# A nanobody against ribonuclease P protein

The target is the protein component of ribonuclease P from Alphaproteobacteria: MSLPHLKKRKEFLAANKAPYQARPSVVVQCRARNDETDDMRIGFTATKKTGNAVARNRAKRRMREAARALLPQHGRPGHDYVFIARDATKSCDWQGLLDDVKRALIRLSPKV

The starting binder is a 124-residue nanobody: QVQLVESGGGLVQPGGSLRLSCAASGFTFGDYHMNWVRQPPGKGLEWVSAINGDGEYQYYADSVEGRFTIIRDNDKKMVYLQMTSLKTEDTAVYYCARVPDELGPLGIDDIKPEGQGTQVTVSS

A model of the two together, with the target as the first chain:
Amino acid sequence: MSLPHLKKRKEFLAANKAPYQARPSVVVQCRARNDETDDMRIGFTATKKTGNAVARNRAKRRMREAARALLPQHGRPGHDYVFIARDATKSCDWQGLLDDVKRALIRLSPKV
Amino acid sequence: QVQLVESGGGLVQPGGSLRLSCAASGFTFGDYHMNWVRQPPGKGLEWVSAINGDGEYQYYADSVEGRFTIIRDNDKKMVYLQMTSLKTEDTAVYYCARVPDELGPLGIDDIKPEGQGTQVTVSS
């Protein structure tokens, strides 16, 4: 499944005001676009506090791999998901990161 | 001048309850996420909970979810943390902290306290 990336600064800013889930290894934001499209789009943020450029790129790569593995089953159509690195994102156990992302996505998709 | 004044800490037994308060002044209160962070003995700051500017969304660290409730009163410029089922690992100095609403959870590991904090000690 193709997951288009967010490209515009304003899309990231909009996600900052949206609901999120803070897990030990990752923060996941979920914004409803309400634009009648079904795409799930993804974005990745790592601040300078998570480390140098290598550490930030590793954190983003790990989050991207987790997002691609889990959004097809657990994501909501028509929503933007932004994954924010925490201090642990770059180096925590891989299964732990997957579990954190999965639990975040499930909690961001409450059943009616 | 921005002020955040924490209160309501104390000594409780495991399983007990406390309600922390944070009085805010010197800024437009409703424009900010309000956060609770804590510093356990000998450790760094740990994010605990947040509530967005209009109070629509509440957020919790995994370690406190189901036990703690964050509440805000924008008329009184107050934030509260209702703590129940307290555990010894909840022992810490608790601080409230503000983040502009437009930043949301960005920098969750970088939140800096602005007040003196209130001590919570959970001990038999």
């Amino acid at each position: 499944m193709s997951l288009p990336h967010l490209k515009k600064r304003k899309e990231f800013l909009a996600a900052n005001k949206a609901p999120y889930q803070a897990r030990p290894s990752v923060v996941v934001q979920c914004r409803a676009r309400n634009d009648e499209t079904d795409d799930m789009r993804i974005g990745f943020t790592a601040t300078k506090k998570t480390g140098n450029a290598v550490a930030r790129n590793r954190a983003k790569r790990r989050m991207r791999e987790a997002a691609r593995a889990l959004l097809p089953q657990h994501g909501r159509p028509g929503h933007d998901y932004v994954f924010i690195a925490r201090d642990a994102t770059k180096s925590c156990d891989w299964q732990g990161l997957l579990d954190d992302v999965k639990r975040a996505l499930i909690r961001l998709s409450p059943k009616v | 001048q921005v002020q955040l004044v924490e209160s309501g800490g104390g000594l409780v037994q495991p399983g007990g309850s406390l309600r922390l308060s944070c009085a805010a002044s010197g800024f437009t209160f409703g424009d900010y996420h309000m956060n609770w962070v804590r510093q356990p003995p000998g450790k760094g700051l740990e994010w605990v909970s947040a509530i967005n500017g209009d109070g629509e969304y509440q957020y919790y660290a995994d370690s406190v979810e189901g036990r703690f409730t964050i509440i805000r009163d924008n008329d009184k410029k107050m934030v509260y943390l209702q703590m129940t089922s307290l555990k010894t690992e909840d022992t810490a100095v608790y601080y409230c902290a503000r983040v502009p609403d437009e930043l949301g959870p960005l920098g969750i590991d970088d939140i800096k306290p602005e007040g003196q904090g209130t001590q919570v000690t959970v001990s038999s």

The site centres on target strands carrying Y20, V27, Q29, T45 and I84. Around them lie helix residues N16, K17 and K49 and loop residues T47, R86 and D87. The binder meets this surface largely through CDR3, its third hypervariable loop. Numbering is sequential along each chain and follows no antibody scheme.

All structures here are modelled, and every binding outcome is computed rather than measured. Each design mutates the running best, initially the starting binder.

## The CDR3 loop

Problem: Binder G104 lightly brushes target N16. Would you expect G104S to loosen the binder's hold?

Solution: Yes, the predicted hold is far looser, and serine is not kept. The complex cannot be modelled reliably. The loop may need glycine's backbone freedom or lack room for a side chain here.

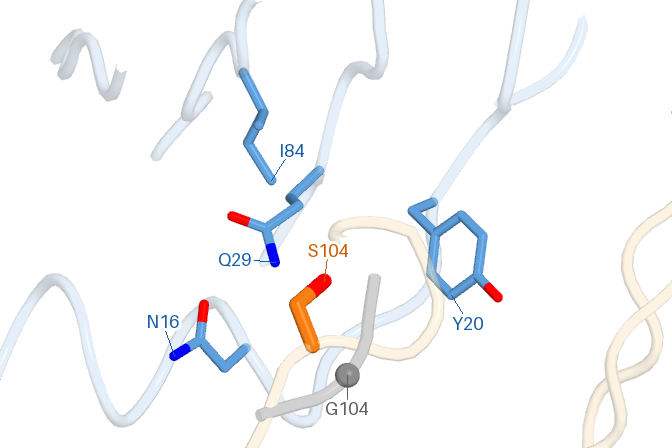
G104S laid onto the earlier pose, with the old residue gray, the new one orange and target N16, Y20, Q29 and I84 blue. In every panel, a dashed line is a polar contact in that particular model; only those that persist from model to model count as bonds in the text.

Problem: Binder L106 grazes target N16, T45 and I84. Does L106W improve recognition of the target?

Solution: No, predicted recognition worsens, so leucine stays. No dependable binding arrangement emerges, perhaps because tryptophan is too bulky for the space between the target's helix and strands.

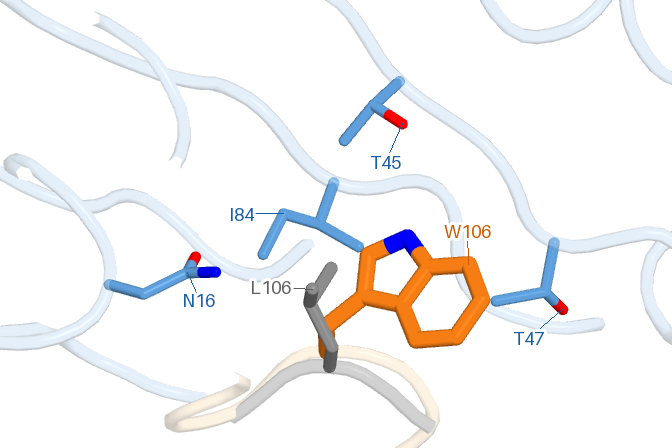
L106W beside target N16, T45, T47 and I84.

Problem: Binder P105 rests against target Y20, V27, Q29 and I84. Would P105V help or hurt the interaction?

Solution: It is predicted to hurt badly, and proline stays. The binder's placement becomes uncertain. Valine is also small and nonpolar, so the loss suggests that proline's ring shape or backbone restraint matters.

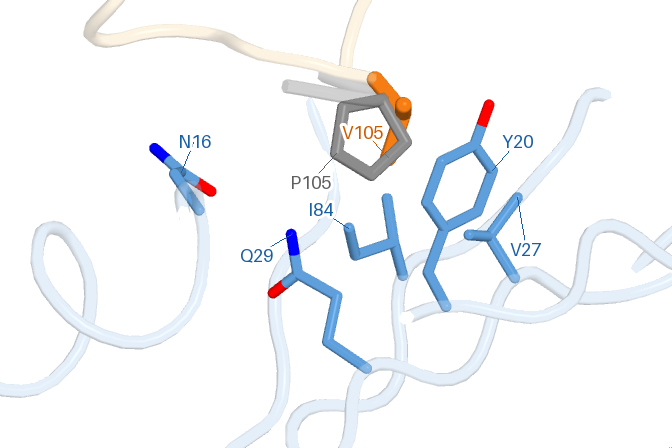
P105V with target Y20, V27, Q29 and I84.

Problem: Binder D101 makes only glancing contact with target N16 and K17. Is D101E beneficial, detrimental or neutral?

Solution: Detrimental to predicted binding, so it is dropped. There is no trustworthy model of the new contacts. Since the charge is unchanged, the extra length may disturb the loop.

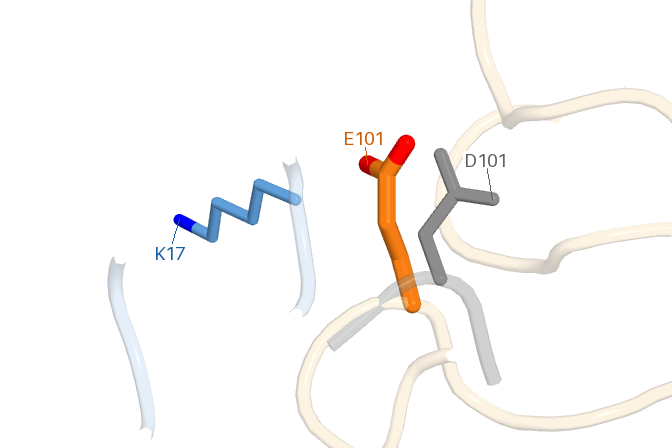
D101E near target K17.

Problem: Binder D110 lies against target K49. Would you expect D110N to loosen the hold?

Solution: No, the computed hold is about the same, and the running best keeps aspartate. Asparagine also lies against target K49, suggesting that this contact does not require a negative charge.

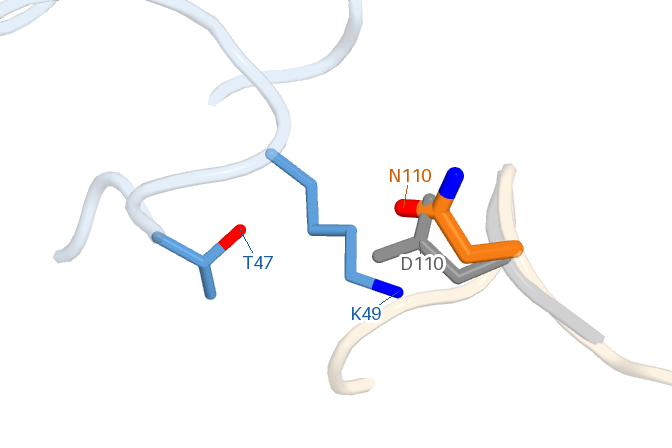
D110N with target T47 and K49.

Problem: Binder L106 still only skims target N16, T45 and I84. Does L106Q improve recognition?

Solution: Yes, predicted recognition improves, and this design becomes the running best. Glutamine hydrogen-bonds to target N16 and T45 while resting against I84. Its amide probably satisfies polar neighbours that leucine cannot, while its slim chain still provides nonpolar contact.

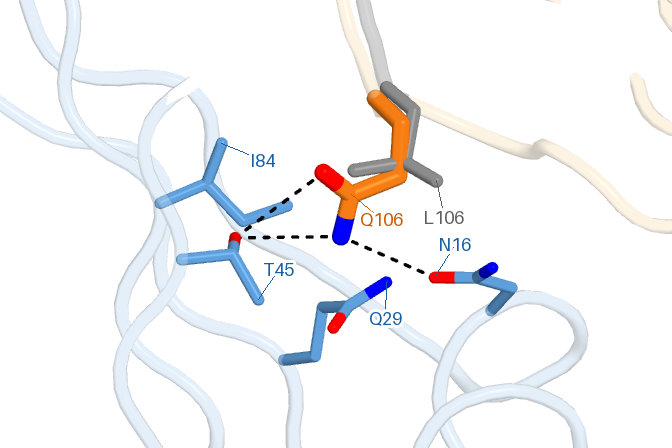
L106Q among target N16, Q29, T45 and I84.

Problem: Binder D109 forms a salt bridge with target R86 and a hydrogen bond to the backbone of target D87, despite that residue's nearby negative charge. Would D109R help or hurt?

Solution: It hurts predicted binding severely and is discarded. The model cannot settle on a placement. Reversing the charge probably turns attraction to target R86 into repulsion, and arginine cannot replace aspartate as a hydrogen-bond acceptor.

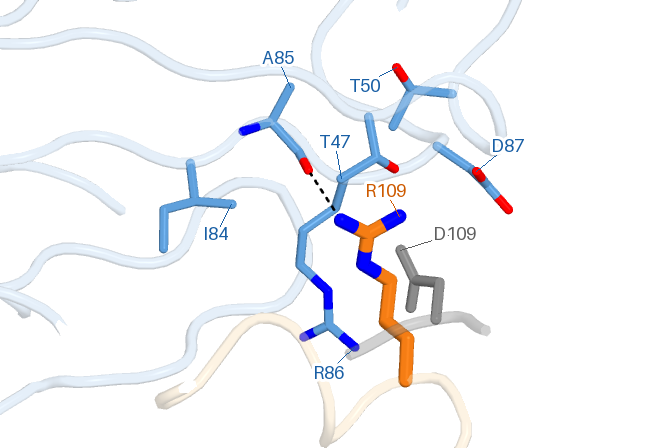
D109R with target T47, I84, R86 and D87.

## The CDR1 edge

Problem: Binder H33, in the first hypervariable loop, just reaches target Y20. Which label fits H33N: beneficial, detrimental or neutral?

Solution: Beneficial, by prediction, so H33N joins L106Q in the running best. Asparagine makes no consistent contact with the target, and the contacts therefore do not explain the gain.

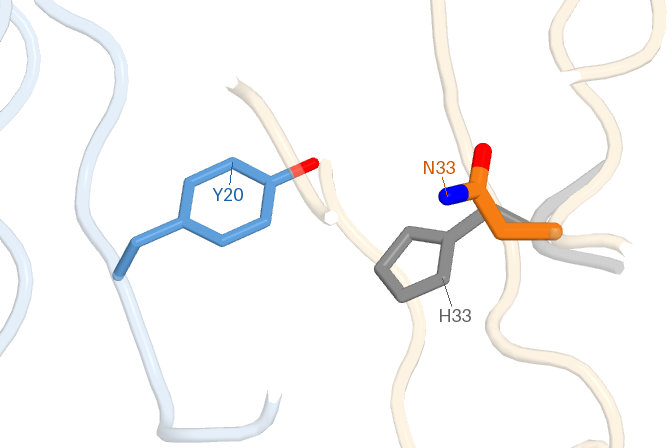
H33N near target Y20.

## The middle of CDR3

Problem: Binder Q106 hydrogen-bonds to target N16 and T45 and fits against T45 and I84. With H33N now present, would you expect the reversal Q106L to loosen the hold?

Solution: Yes, the modelled hold loosens greatly, so glutamine stays. Leucine touches target N16 and I84 but loses the hydrogen bonds, supporting the inference that they underlie glutamine's advantage.

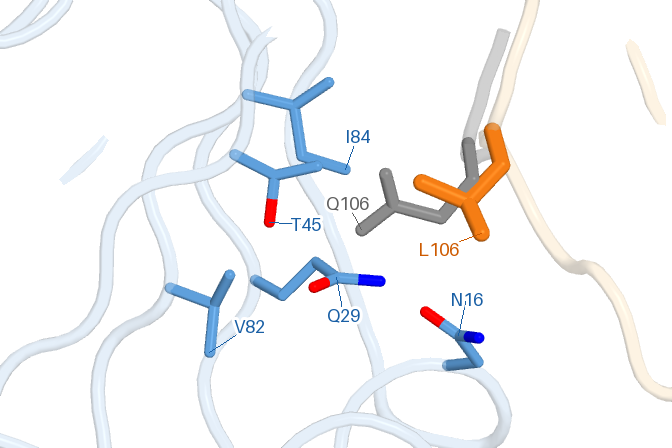
Q106L with target N16, Q29, T45, V82 and I84.

Problem: Binder P105 remains nestled among target Y20, V27, Q29 and I84. Does P105M improve recognition?

Solution: No, predicted recognition is far worse, and proline is retained. The binding arrangement is again uncertain. Flexible methionine and branched valine both fare poorly, so nonpolar character alone seems unable to replace the compact ring.

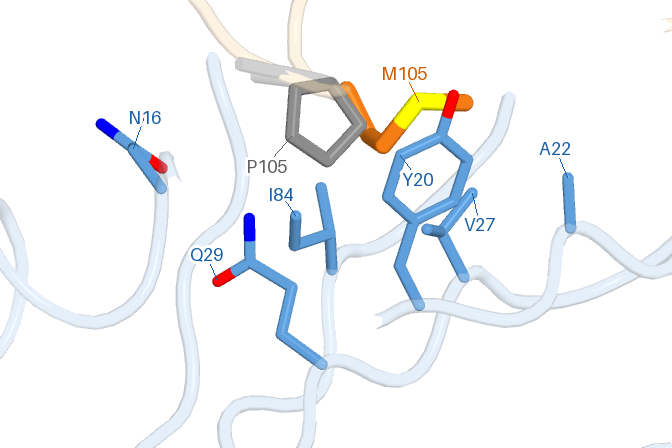
P105M among target Y20, A22, V27, Q29 and I84.

Problem: Binder Q106 links target N16 and T45 through hydrogen bonds and also contacts nonpolar I84. Would Q106F help or hurt?

Solution: It is expected to hurt greatly and is not kept. No reliable complex emerges. Phenylalanine lacks the amide needed for those bonds and, like tryptophan, may crowd the site.

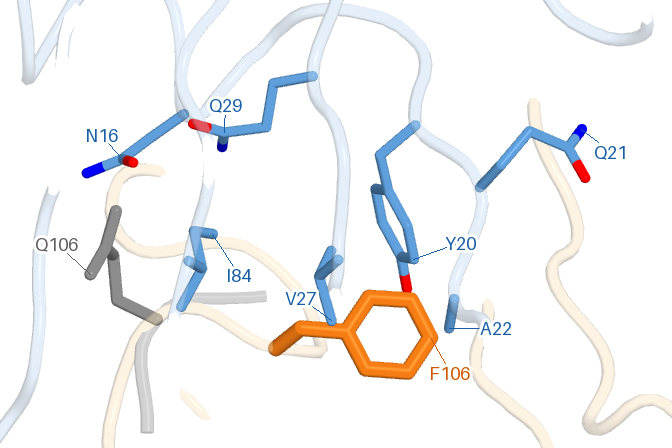
Q106F laid onto the earlier pose, with target N16, Y20, V27, Q29 and I84.

Problem: Binder L103 has marginal contact with target N16. Is L103R beneficial, detrimental or neutral?

Solution: Beneficial to predicted binding, and the running best now carries H33N/L103R/L106Q. Arginine also only grazes target N16, leaving the gain unexplained by contacts. A charged side chain may simply suit a position with so little target surface to cover it.

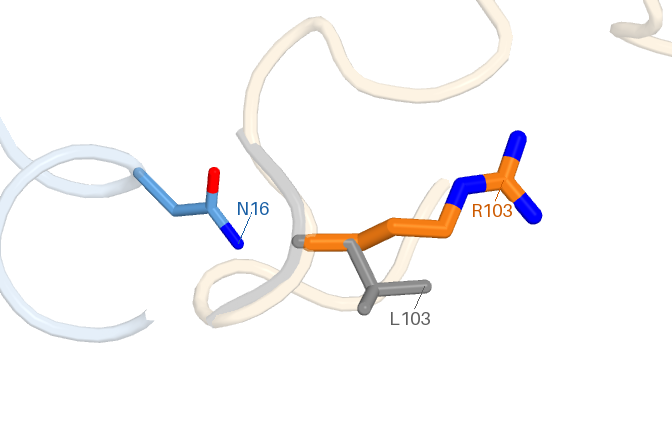
L103R beside target N16.

## The acidic residues of CDR3

Problem: Binder D109 pairs with target R86 and bonds to the backbone of target D87, close to that residue's like charge. Would you expect the uncharged replacement D109M to loosen the hold?

Solution: Yes, the predicted hold weakens sharply, and aspartate stays. The binder cannot be placed with confidence. Losing the salt bridge and hydrogen bond probably outweighs any relief from repulsion.

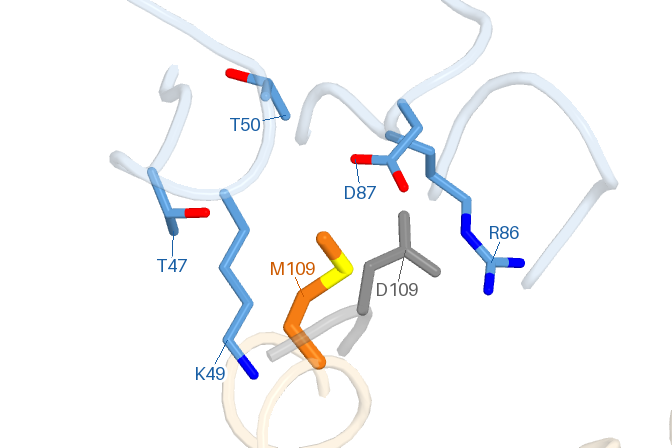
D109M with target T47, K49, R86 and D87.

Problem: Besides its polar bonds, binder D109 presses against target R86 and D87. Does D109Y improve recognition?

Solution: No, computed recognition is much worse, and tyrosine is discarded. Its contacts cannot be reliably assigned. Together with arginine and methionine, this suggests that the position needs a negative charge, a short side chain or both.

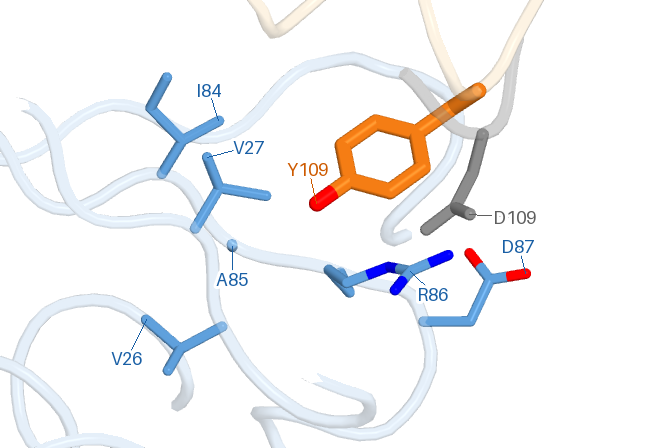
D109Y with target V27, I84, R86 and D87.

Problem: Binder E102 makes a backbone hydrogen bond to target N16. Would E102D help or hurt?

Solution: Neither, really: predicted binding is about the same, and glutamate stays. The bond survives, presumably because it does not depend on side-chain length. Elsewhere, binder K112 no longer sits near the like charge of target K49, without evident benefit.

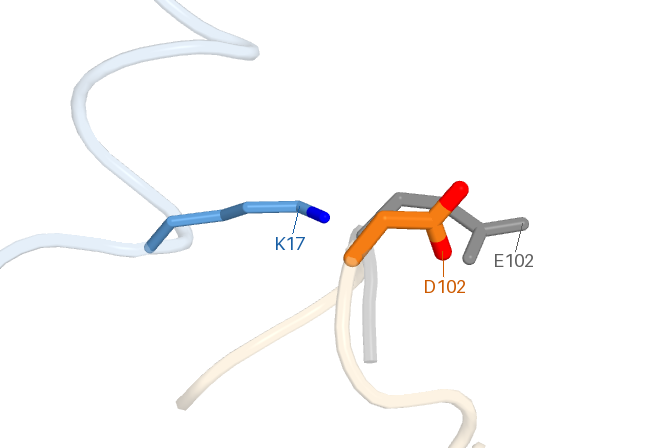
E102D near target K17.

Problem: In the running best, binder D110 now hydrogen-bonds to target T47, touches K49 and sits near negatively charged D87. Is D110N beneficial, detrimental or neutral in this setting?

Solution: Neutral again in the prediction, so aspartate remains. Asparagine keeps the contact with target K49 but loses both the hydrogen bond and the charge repulsion, changes that may roughly cancel.

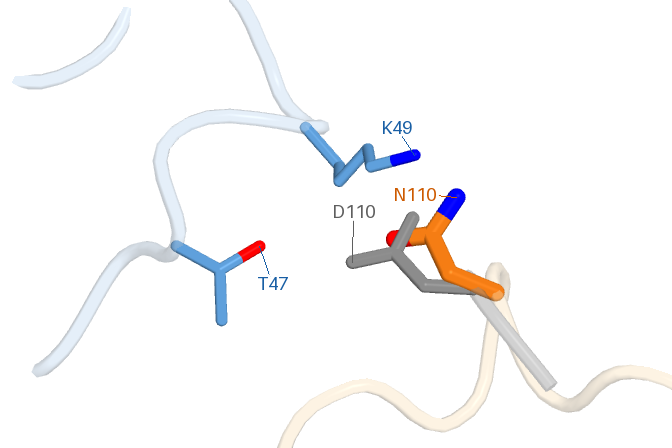
D110N beside target T47 and K49.

## The whole interface

The overall best design, H33N/L103R/L106Q, has a confidently modelled interface and is predicted to bind far better than the start: QVQLVESGGGLVQPGGSLRLSCAASGFTFGDYNMNWVRQPPGKGLEWVSAINGDGEYQYYADSVEGRFTIIRDNDKKMVYLQMTSLKTEDTAVYYCARVPDERGPQGIDDIKPEGQGTQVTVSS

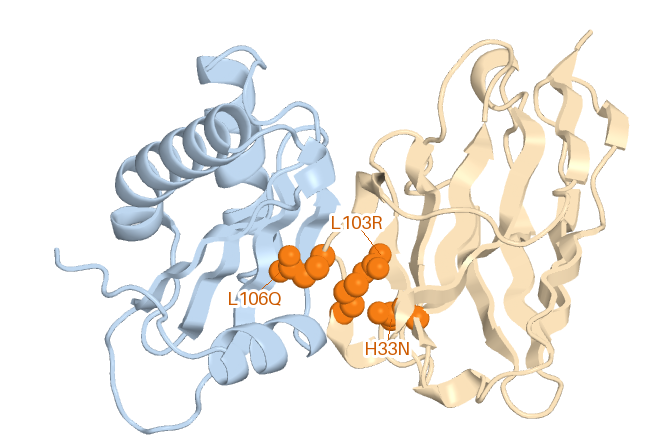
The final complex, with the target pale blue, the binder pale orange and the side chains changed by H33N/L103R/L106Q as orange spheres.

The predictions favor an interface built on binder P105, Q106 and D109. Position 105 calls for a compact proline against target Y20, V27, Q29 and I84, with glycine preferred over serine just before it. Position 106 suits a slender amide that reaches target N16 and T45. Position 109 suits a short acid that engages target R86 and the backbone of D87.

Around this core, the predictions favor binder N33 and R103, for uncertain reasons, and aspartate over glutamate at 101. Position 102 accepts either acid, and 110 accepts aspartate or asparagine. Binder W47, Y57 and Y59 cover target P19, Y20 and A22, while binder D62 and E65 form salt bridges with target R23 and R107, respectively, though no mutation tests their importance.

The changes to avoid, by these predictions, are replacing the proline at 105, putting leucine or an aromatic ring at 106, and exchanging the acid at 109 for a larger neutral or positive side chain.